Designing a minibinder against a DUF177 domain-containing protein

The target is a DUF177 domain-containing protein from Eubacteriales: MLISLSEIINTKGKVEHILAPIEMEKFIYDGEAYEFARKDRVDLTITNLGKKKVLIEGSTKLSLIIFCSRCLKELEYPMDISVSKEIDLNLTEDDRVKELDEANYITGYNLDVDILIKDEIIIGFPMKVLCSEQCKGICMHCGTNLNEKSCDCDNTVLDPRMSAILDIFNNFKEV

The starting binder is: NSSEALFYATYRSMLRFFYRREKILLYLYRRYKKDKTKLDKKKAIIAKRKLNRVRSAISQMKAVAQ

The two are predicted to dock like this:
């Protein structure tokens, strides 16, 4: 949804409250598409700060359908999103590009809600998610979900370095 | 042999995953570190922390492939 900021900046002390839908149907990230399981409207408050500056504050709740990092079970991943952006509308798009820092959710005097929320999903996107802390994963040879049953692949010879790189991924921590 | 080939295929795939994450996190760090609001300062810290963990994982991956 595009929201015009023009009227807000032309009215002294204007505070505008908007419930804006997230119009993107799928979250596209690093060449992958993720479905939403929940996609609440964004509760926006836009405040004229004077001198063509605005404060954009917002919150929403959404959920993505993602997959367990070890066994690939489908999971609902909930996210609480909050934004707080101070935007100087005196800056041109060229000025923002020259600084190598883009408010790409701002074009002219328009706010693009989908782009605003997309970055927030990316920063909150899990580096690793598990269906359970005790997830046993999938057998690399036969694809058996080891949480559900065992397989007889234990005599398979693997490169001795394979366990080292799998350990790097499995021990990757958010701390 | 096929065991070694599987290792290098897996290794390259995992390394590519971490490099893609590094690129995205560096972009987000640059965007949030402007410090216009306290919330963006917090998000810059989060992005930097994630970036450092990804860079550590890349370093560990490289050490395995001797």
């Amino acid at each position: 949804m595009l929201i015009s900021l023009s009227e807000i900046i032309n009215t002294k002390g204007k505070v505008e409250h908007i419930l804006a839908p997230i119009e993107m149907e799928k979250f596209i990230y690093d060449g992958e598409a993720y479905e939403f399981a929940r996609k609440d409207r964004v509760d926006l408050t836009i405040t004229n700060l004077g001198k063509k500056k605005v404060l954009i504050e917002g919150s929403t709740k959404l959920s993505l359908i993602i997959f367990c990092s070890r066994c690939l079970k489908e999971l609902e991943y909930p996210m609480d999103i909050s934004v707080s952006k101070e935007i100087d509308l005196n800056l041109t798009e060229d000025d923002r590009v020259k600084e190598l820092d883009e408010a790409n959710y701002i074009t002219g005097y328009n706010l693009d809600v989908d782009i605003l929320i997309k970055d927030e999903i990316i920063i909150g996107f899990p580096m690793k998610v598990l269906c359970s802390e005790q997830c046993k994963g999938i057998c690399m040879h036969c694809g058996t979900n080891l949480n559900e049953k065992s397989c007889d692949c234990d005599n398979t010879v693997l490169d001795p370095r394979m366990s080292a790189i799998l350990d790097i991924f499995n021990n990757f921590k958010e701390v | 042999n096929s065991s070694e080939a599987l290792f290098y295929a897996t290794y390259r795939s995992m390394l590519r995953f971490f490099y893609r994450r590094e690129k995205i996190l560096l972009y987000l760090y640059r965007r949030y570190k402007k410090d216009k609001t306290k919330l963006d300062k917090k998000k810059a810290i989060i992005a930097k922390r994630k970036l450092n963990r990804v860079r550590s994982a890349i370093s560990q991956m490289k050490a395995v492939a001797q």

Every structure and binding effect here is a prediction, not a measurement, and may be mistaken.

Round 1. F7K+R53Y is predicted to weaken binding. The binder's Phe7 lies against the target's Asp159, Arg161, Met162 and Ile165, while lysine finds no lasting partner. Tyr53 still covers the target's tail but lacks arginine's hydrogen bonds to the backbone of Glu174 and Val175. Either loss could matter, and we keep the starting sequence as the working design.

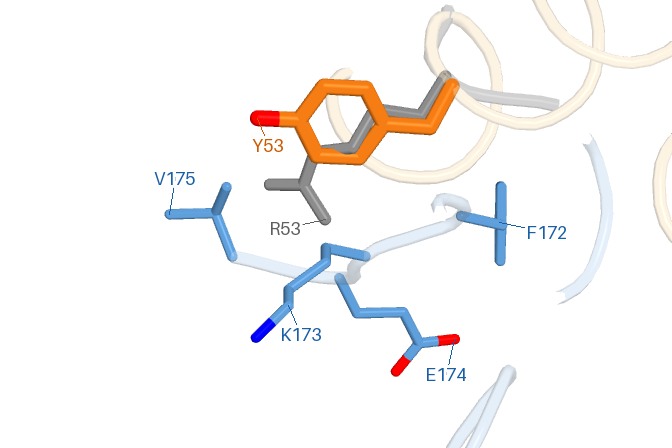
R53Y beside target residues Phe172, Lys173, Glu174 and Val175, with the old side chain gray, the new one orange and the target's residues blue. Each close-up shows one of several predicted models, with close polar atoms joined by dashes; the text goes by what most predictions agree on, which may be fewer bonds.

Round 2. With L28M+K34L, predicted binding is reduced. In the binder's first helix, Met28 keeps leucine's contacts with the target's Ile122 and Ile123 and adds Asp119. Lys34 only grazes the target's Glu102, and leucine there holds nothing steadily. These contacts don't explain the decline, and the pair is dropped.

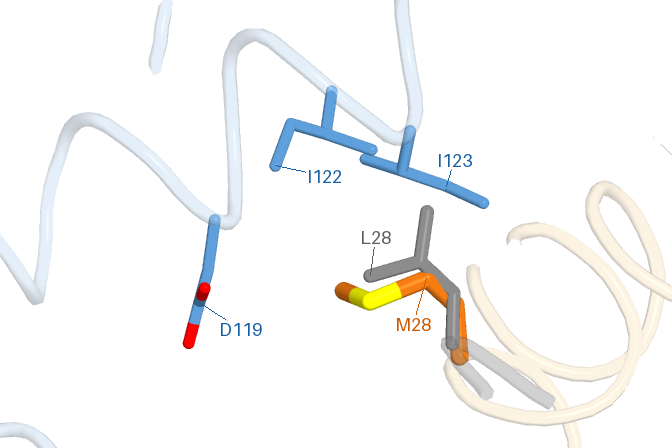
L28M with the target's Asp119, Ile122 and Ile123.

Round 3. F17I is predicted to strengthen binding. Phe17 hardly reaches the target's Met127 and Phe169, whereas isoleucine nestles against both. The binder's Met14 and Phe18 gain hydrophobic contacts too, so the smaller, branched side chain probably lets this face settle more closely. Ile17 joins the working design.

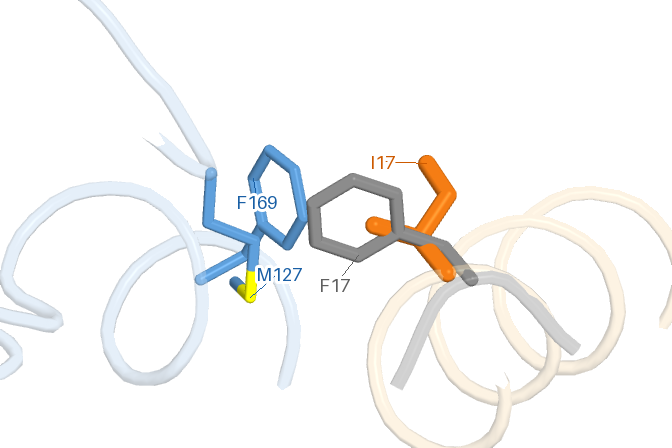
F17I with the target's Met127 and Phe169.

Round 4. R31A+V64L makes the binder far less likely to bind, by the model. Alanine removes Arg31's salt bridge to the target's Asp119. In the second helix, Leu64 keeps valine's contacts with the target's Ala164 and Ile165 but trades Arg161 for Ile168. The lost charge pair is a plausible cause, though the two effects can't be separated. Neither substitution stays.

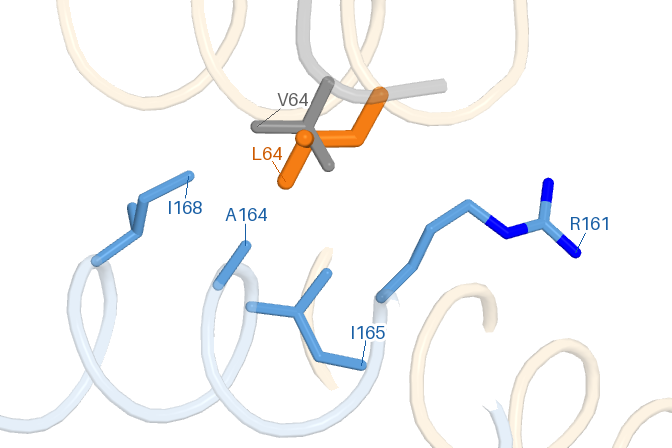
V64L among the target's Arg161, Ala164, Ile165 and Ile168.

Round 5. Under K50S+R53Y, the modelled interaction gets weaker. Lys50 forms a salt bridge with the target's Glu174 and a hydrogen bond to the Ile123 backbone, and the short serine makes neither. Tyr53 again gives up the backbone bonds to the tail. That acidic tail seems to prefer long, basic partners, and both originals remain.

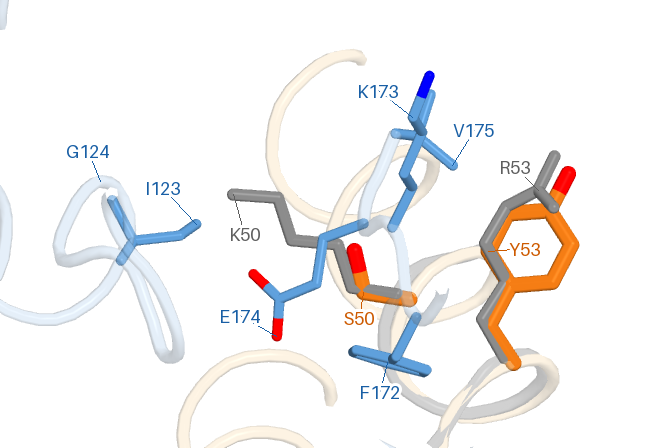
R53Y and K50S near the target's Ile123, Phe172, Glu174 and Val175.

Round 6. S3A is predicted to diminish binding. Serine and alanine both touch the target's Leu158, although the binder's Leu6 now loses the target's Met140. The hydroxyl may help position the start of the helix, but the contacts offer little explanation. We keep serine.

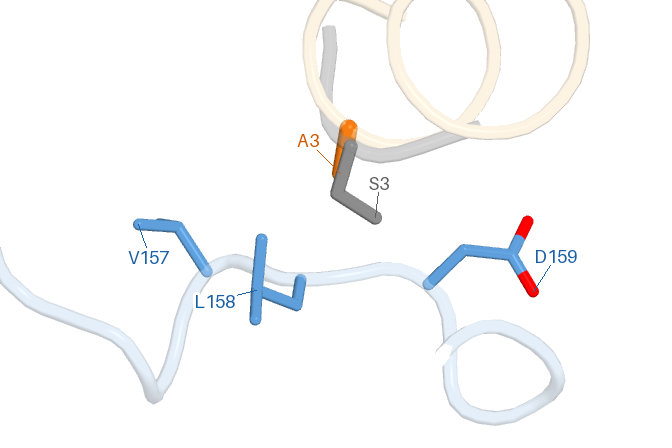
S3A beside the target's Val157, Leu158 and Asp159.

Round 7. Predicted binding is improved by I24D+D35N. Ile24 simply rests on the target's Tyr29; aspartate also hydrogen-bonds to it and reaches Ile122. In the binder's loop, Asn35 gives up a salt bridge to the target's Lys85 but still lies against it and bonds to the Glu86 backbone. The new hydrogen bonds may account for the gain, and both substitutions go forward.

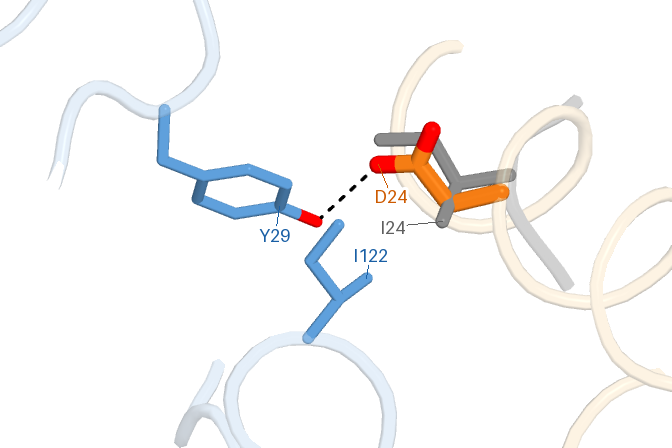
I24D with the target's Tyr29 and Ile122.

Round 8. K34M leaves predicted binding essentially unchanged. Lysine and methionine alike only brush the target's Glu99, so there appears to be little to gain or lose in this exchange. The working design retains lysine.

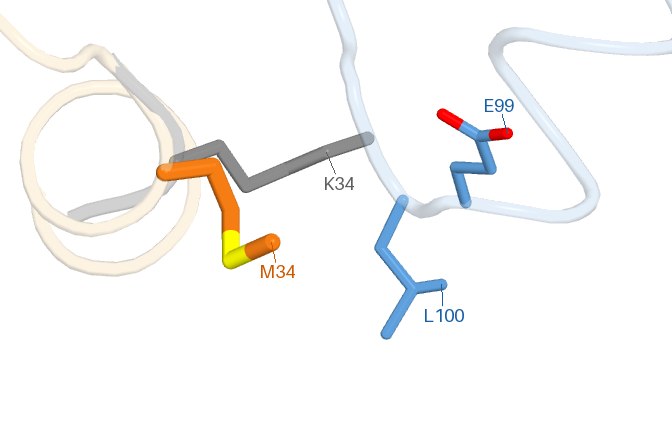
K34M near the target's Glu99 and Leu100.

Round 9. L28A+V54M is predicted to weaken binding. Leu28 spans the target's Asp119, Ile122 and Ile123, while alanine reaches only Ile123. Met54 adds the target's Met127 to valine's contact with Phe172. Thinner packing at position 28 may outweigh that addition, or methionine may itself fit poorly. We discard both.

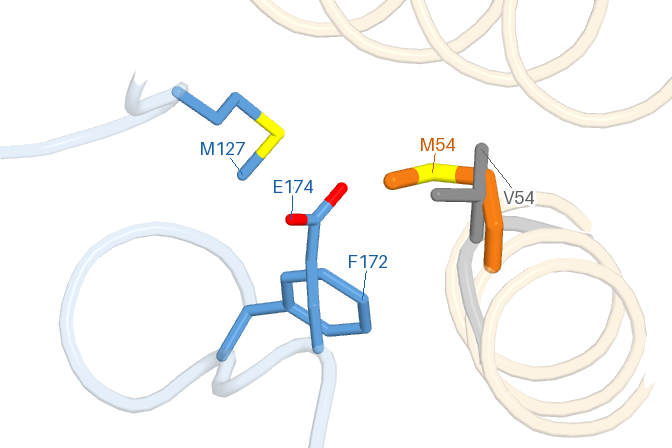
V54M with the target's Met127, Phe172 and Glu174.

Round 10. With T10S+R31K, the binder is about as likely to bind as before, by the model. Serine keeps threonine's contact with the target's Met162 but loses Ile165. Lys31 preserves the salt bridge to the target's Asp119, which alanine could not, suggesting that positive charge is what counts here. The working design stands.

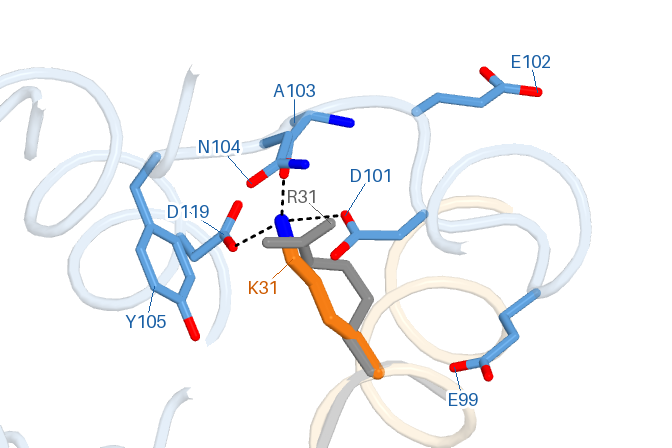
R31K among target residues including Glu102, Asn104, Tyr105 and Asp119.

Round 11. The modelled interaction gets weaker with F18L+D40S. Phe18 touches the target's Met127, Phe169 and Phe172, and the smaller leucine misses Phe172. Ser40 exchanges aspartate's salt bridge to the target's Lys85 for a hydrogen bond to the Ser84 backbone. Either the aromatic contact or the charge pair could be missed, and neither substitution is adopted.

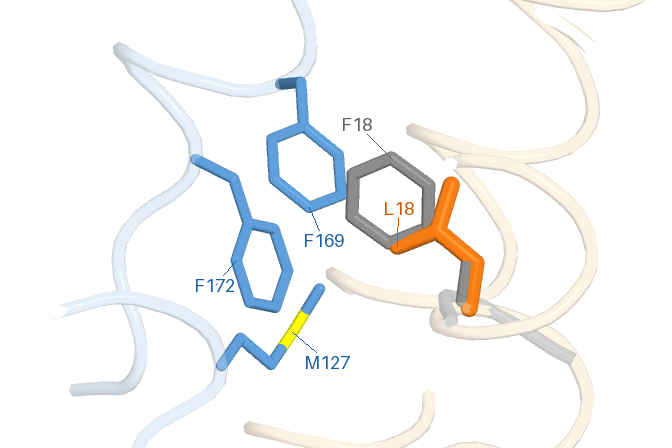
F18L with the target's Met127, Phe169 and Phe172.

Round 12. Predicted binding is about the same after S3T+N35D. Threonine retains a hydroxyl and touches the target's Val157 as well as Leu158. Asp35 restores the salt bridge to the target's Lys85 at the expense of the Glu86 backbone bond. This hints that Asp24 mattered more in round 7, although Thr3 could be masking a cost. Ser3 and Asn35 stay.

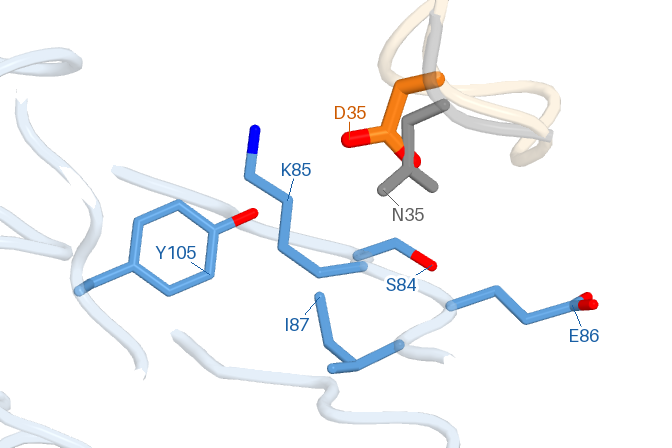
N35D beside the target's Ser84, Lys85 and Glu86.

Round 13. T10L+R21K is predicted to diminish binding sharply. Leu10 adds the target's Leu166 to threonine's contacts, but the binder's Met14 loses Ile165 and Leu166, and Ile17 loses Phe169, perhaps through crowding. Lys21 keeps arginine's hydrogen bonds to the target backbone at Ile122, Ile123 and Phe125, yet loses the salt bridge to Glu174. The pair is set aside.

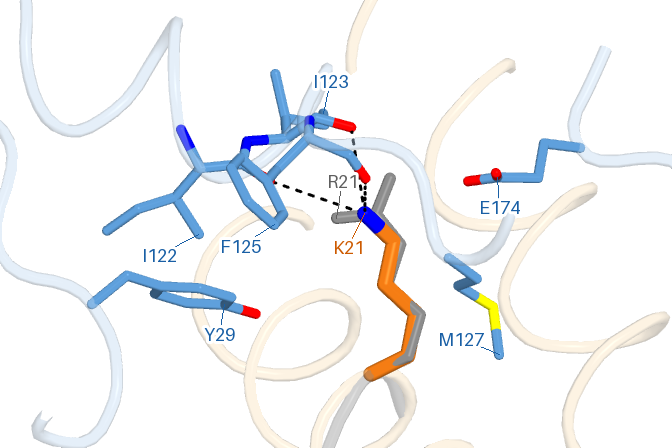
R21K, made alongside T10L, with the target's Ile122, Ile123, Phe125, Met127 and Glu174.

Round 14. R21K alone makes the binder less likely to bind, by the model. This time lysine holds the target's Glu174 and the Phe125 backbone but releases Ile122 and Ile123, and the binder's Lys50 loses its polar bonds too. Arginine's broad guanidinium group apparently serves more partners at once than a single amine can. The steeper fall in round 13 suggests that Leu10 carried its own cost. Arg21 remains.

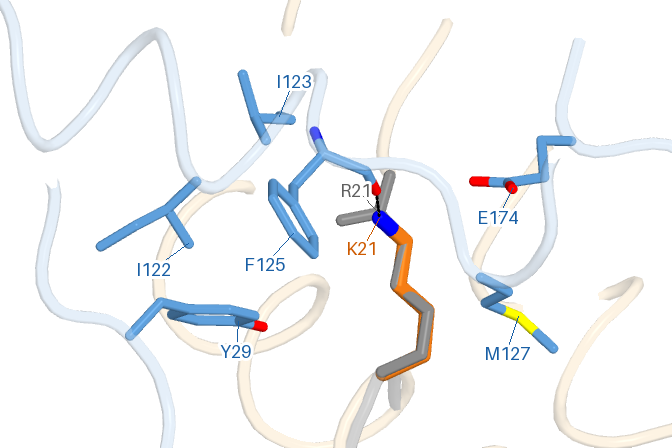
R21K on its own, with the target's Ile122, Ile123, Phe125, Met127 and Glu174.

Round 15. R53E is predicted to weaken binding. Glutamate keeps only the contact with the target's Phe172, losing Glu174 and Val175, while the binder's Lys50 loses its salt bridge to Glu174. Charge repulsion may contribute, but what glutamate shares with tyrosine here is the absence of arginine's backbone hydrogen bonds. We keep Arg53.

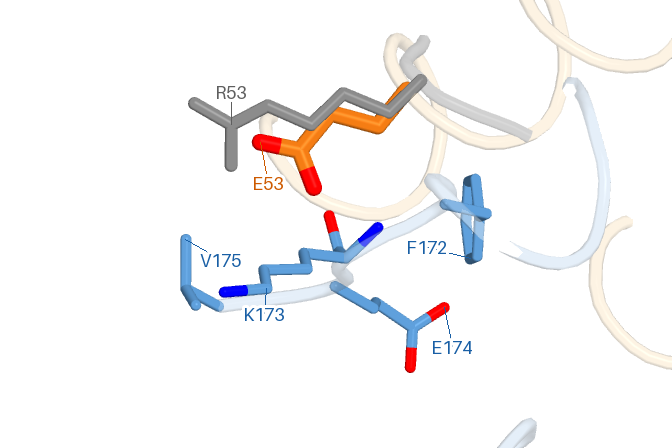
R53E beside the target's Phe172, Lys173, Glu174 and Val175.

Round 16. D40N+M61L is predicted to boost binding. Asn40 trades the salt bridge to the target's Lys85 for a bond to the Ser84 backbone. Serine did likewise in round 11, which points tentatively to Leu18 as the problem there. Leu61 touches the target's Ile165 and Ile168 just as methionine does, perhaps with less flexibility, and the binder's Lys34 now engages the target's Glu99 and Asp101. Neither substitution can claim the gain alone, and both are kept.

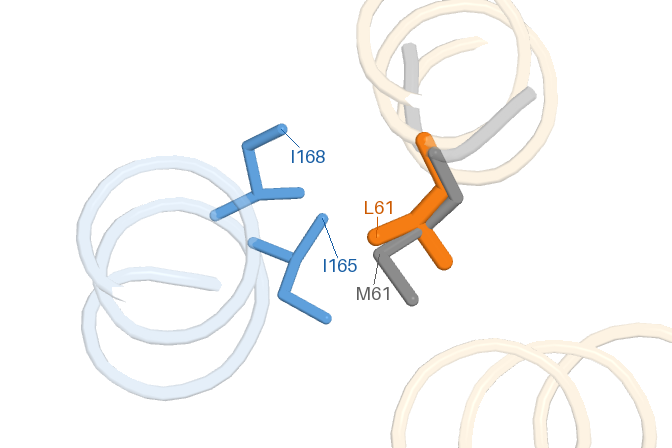
M61L with the target's Ile165 and Ile168.

The best design overall carries F17I+I24D+D35N+D40N+M61L. It has a confidently modelled interface and is predicted to bind far more strongly than the starting binder.

Its sequence is: NSSEALFYATYRSMLRIFYRREKDLLYLYRRYKKNKTKLNKKKAIIAKRKLNRVRSAISQLKAVAQ

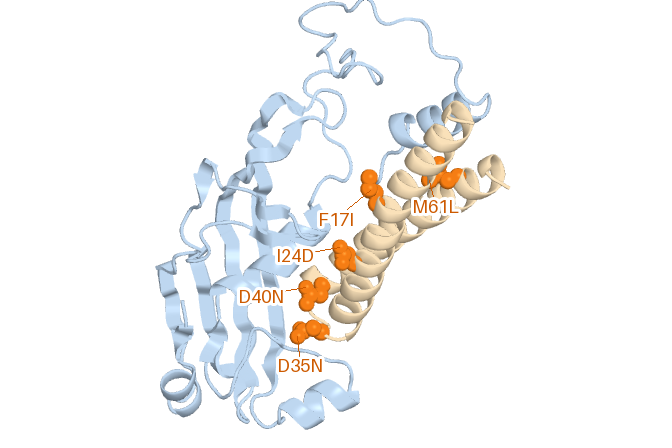
The whole final complex, with the target pale blue, the binder pale orange and the side chains that differ from the start as orange spheres.

So what does this target want? The predictions favor a closely fitted hydrophobic face against its Met162, Ile165, Ile168, Phe169 and Phe172, supplied by the binder's Phe7, Met14, Ile17, Phe18, Leu61 and Val64, with Leu28 covering the target's Ile122 and Ile123. More bulk is no guarantee: isoleucine is preferred to phenylalanine at binder position 17, and position 10 seems best kept small.

Around that face, the predictions favor arginine at binder positions 21 and 53, where it bonds to the target's backbone, along with Lys50 facing Glu174 and a positive charge at 31 facing Asp119. Asp24 suits the target's Tyr29, asparagines at 35 and 40 can bond to the strand from Ser84 to Glu86, and position 3 appears to prefer a hydroxyl. They argue against lysine at 21, glutamate or tyrosine at 53, and stripping away the side chains that reach the target's acidic residues. Of these preferences, those at positions 3, 17, 21 and 53 rest on single substitutions; the others are inferred from paired changes or contacts alone.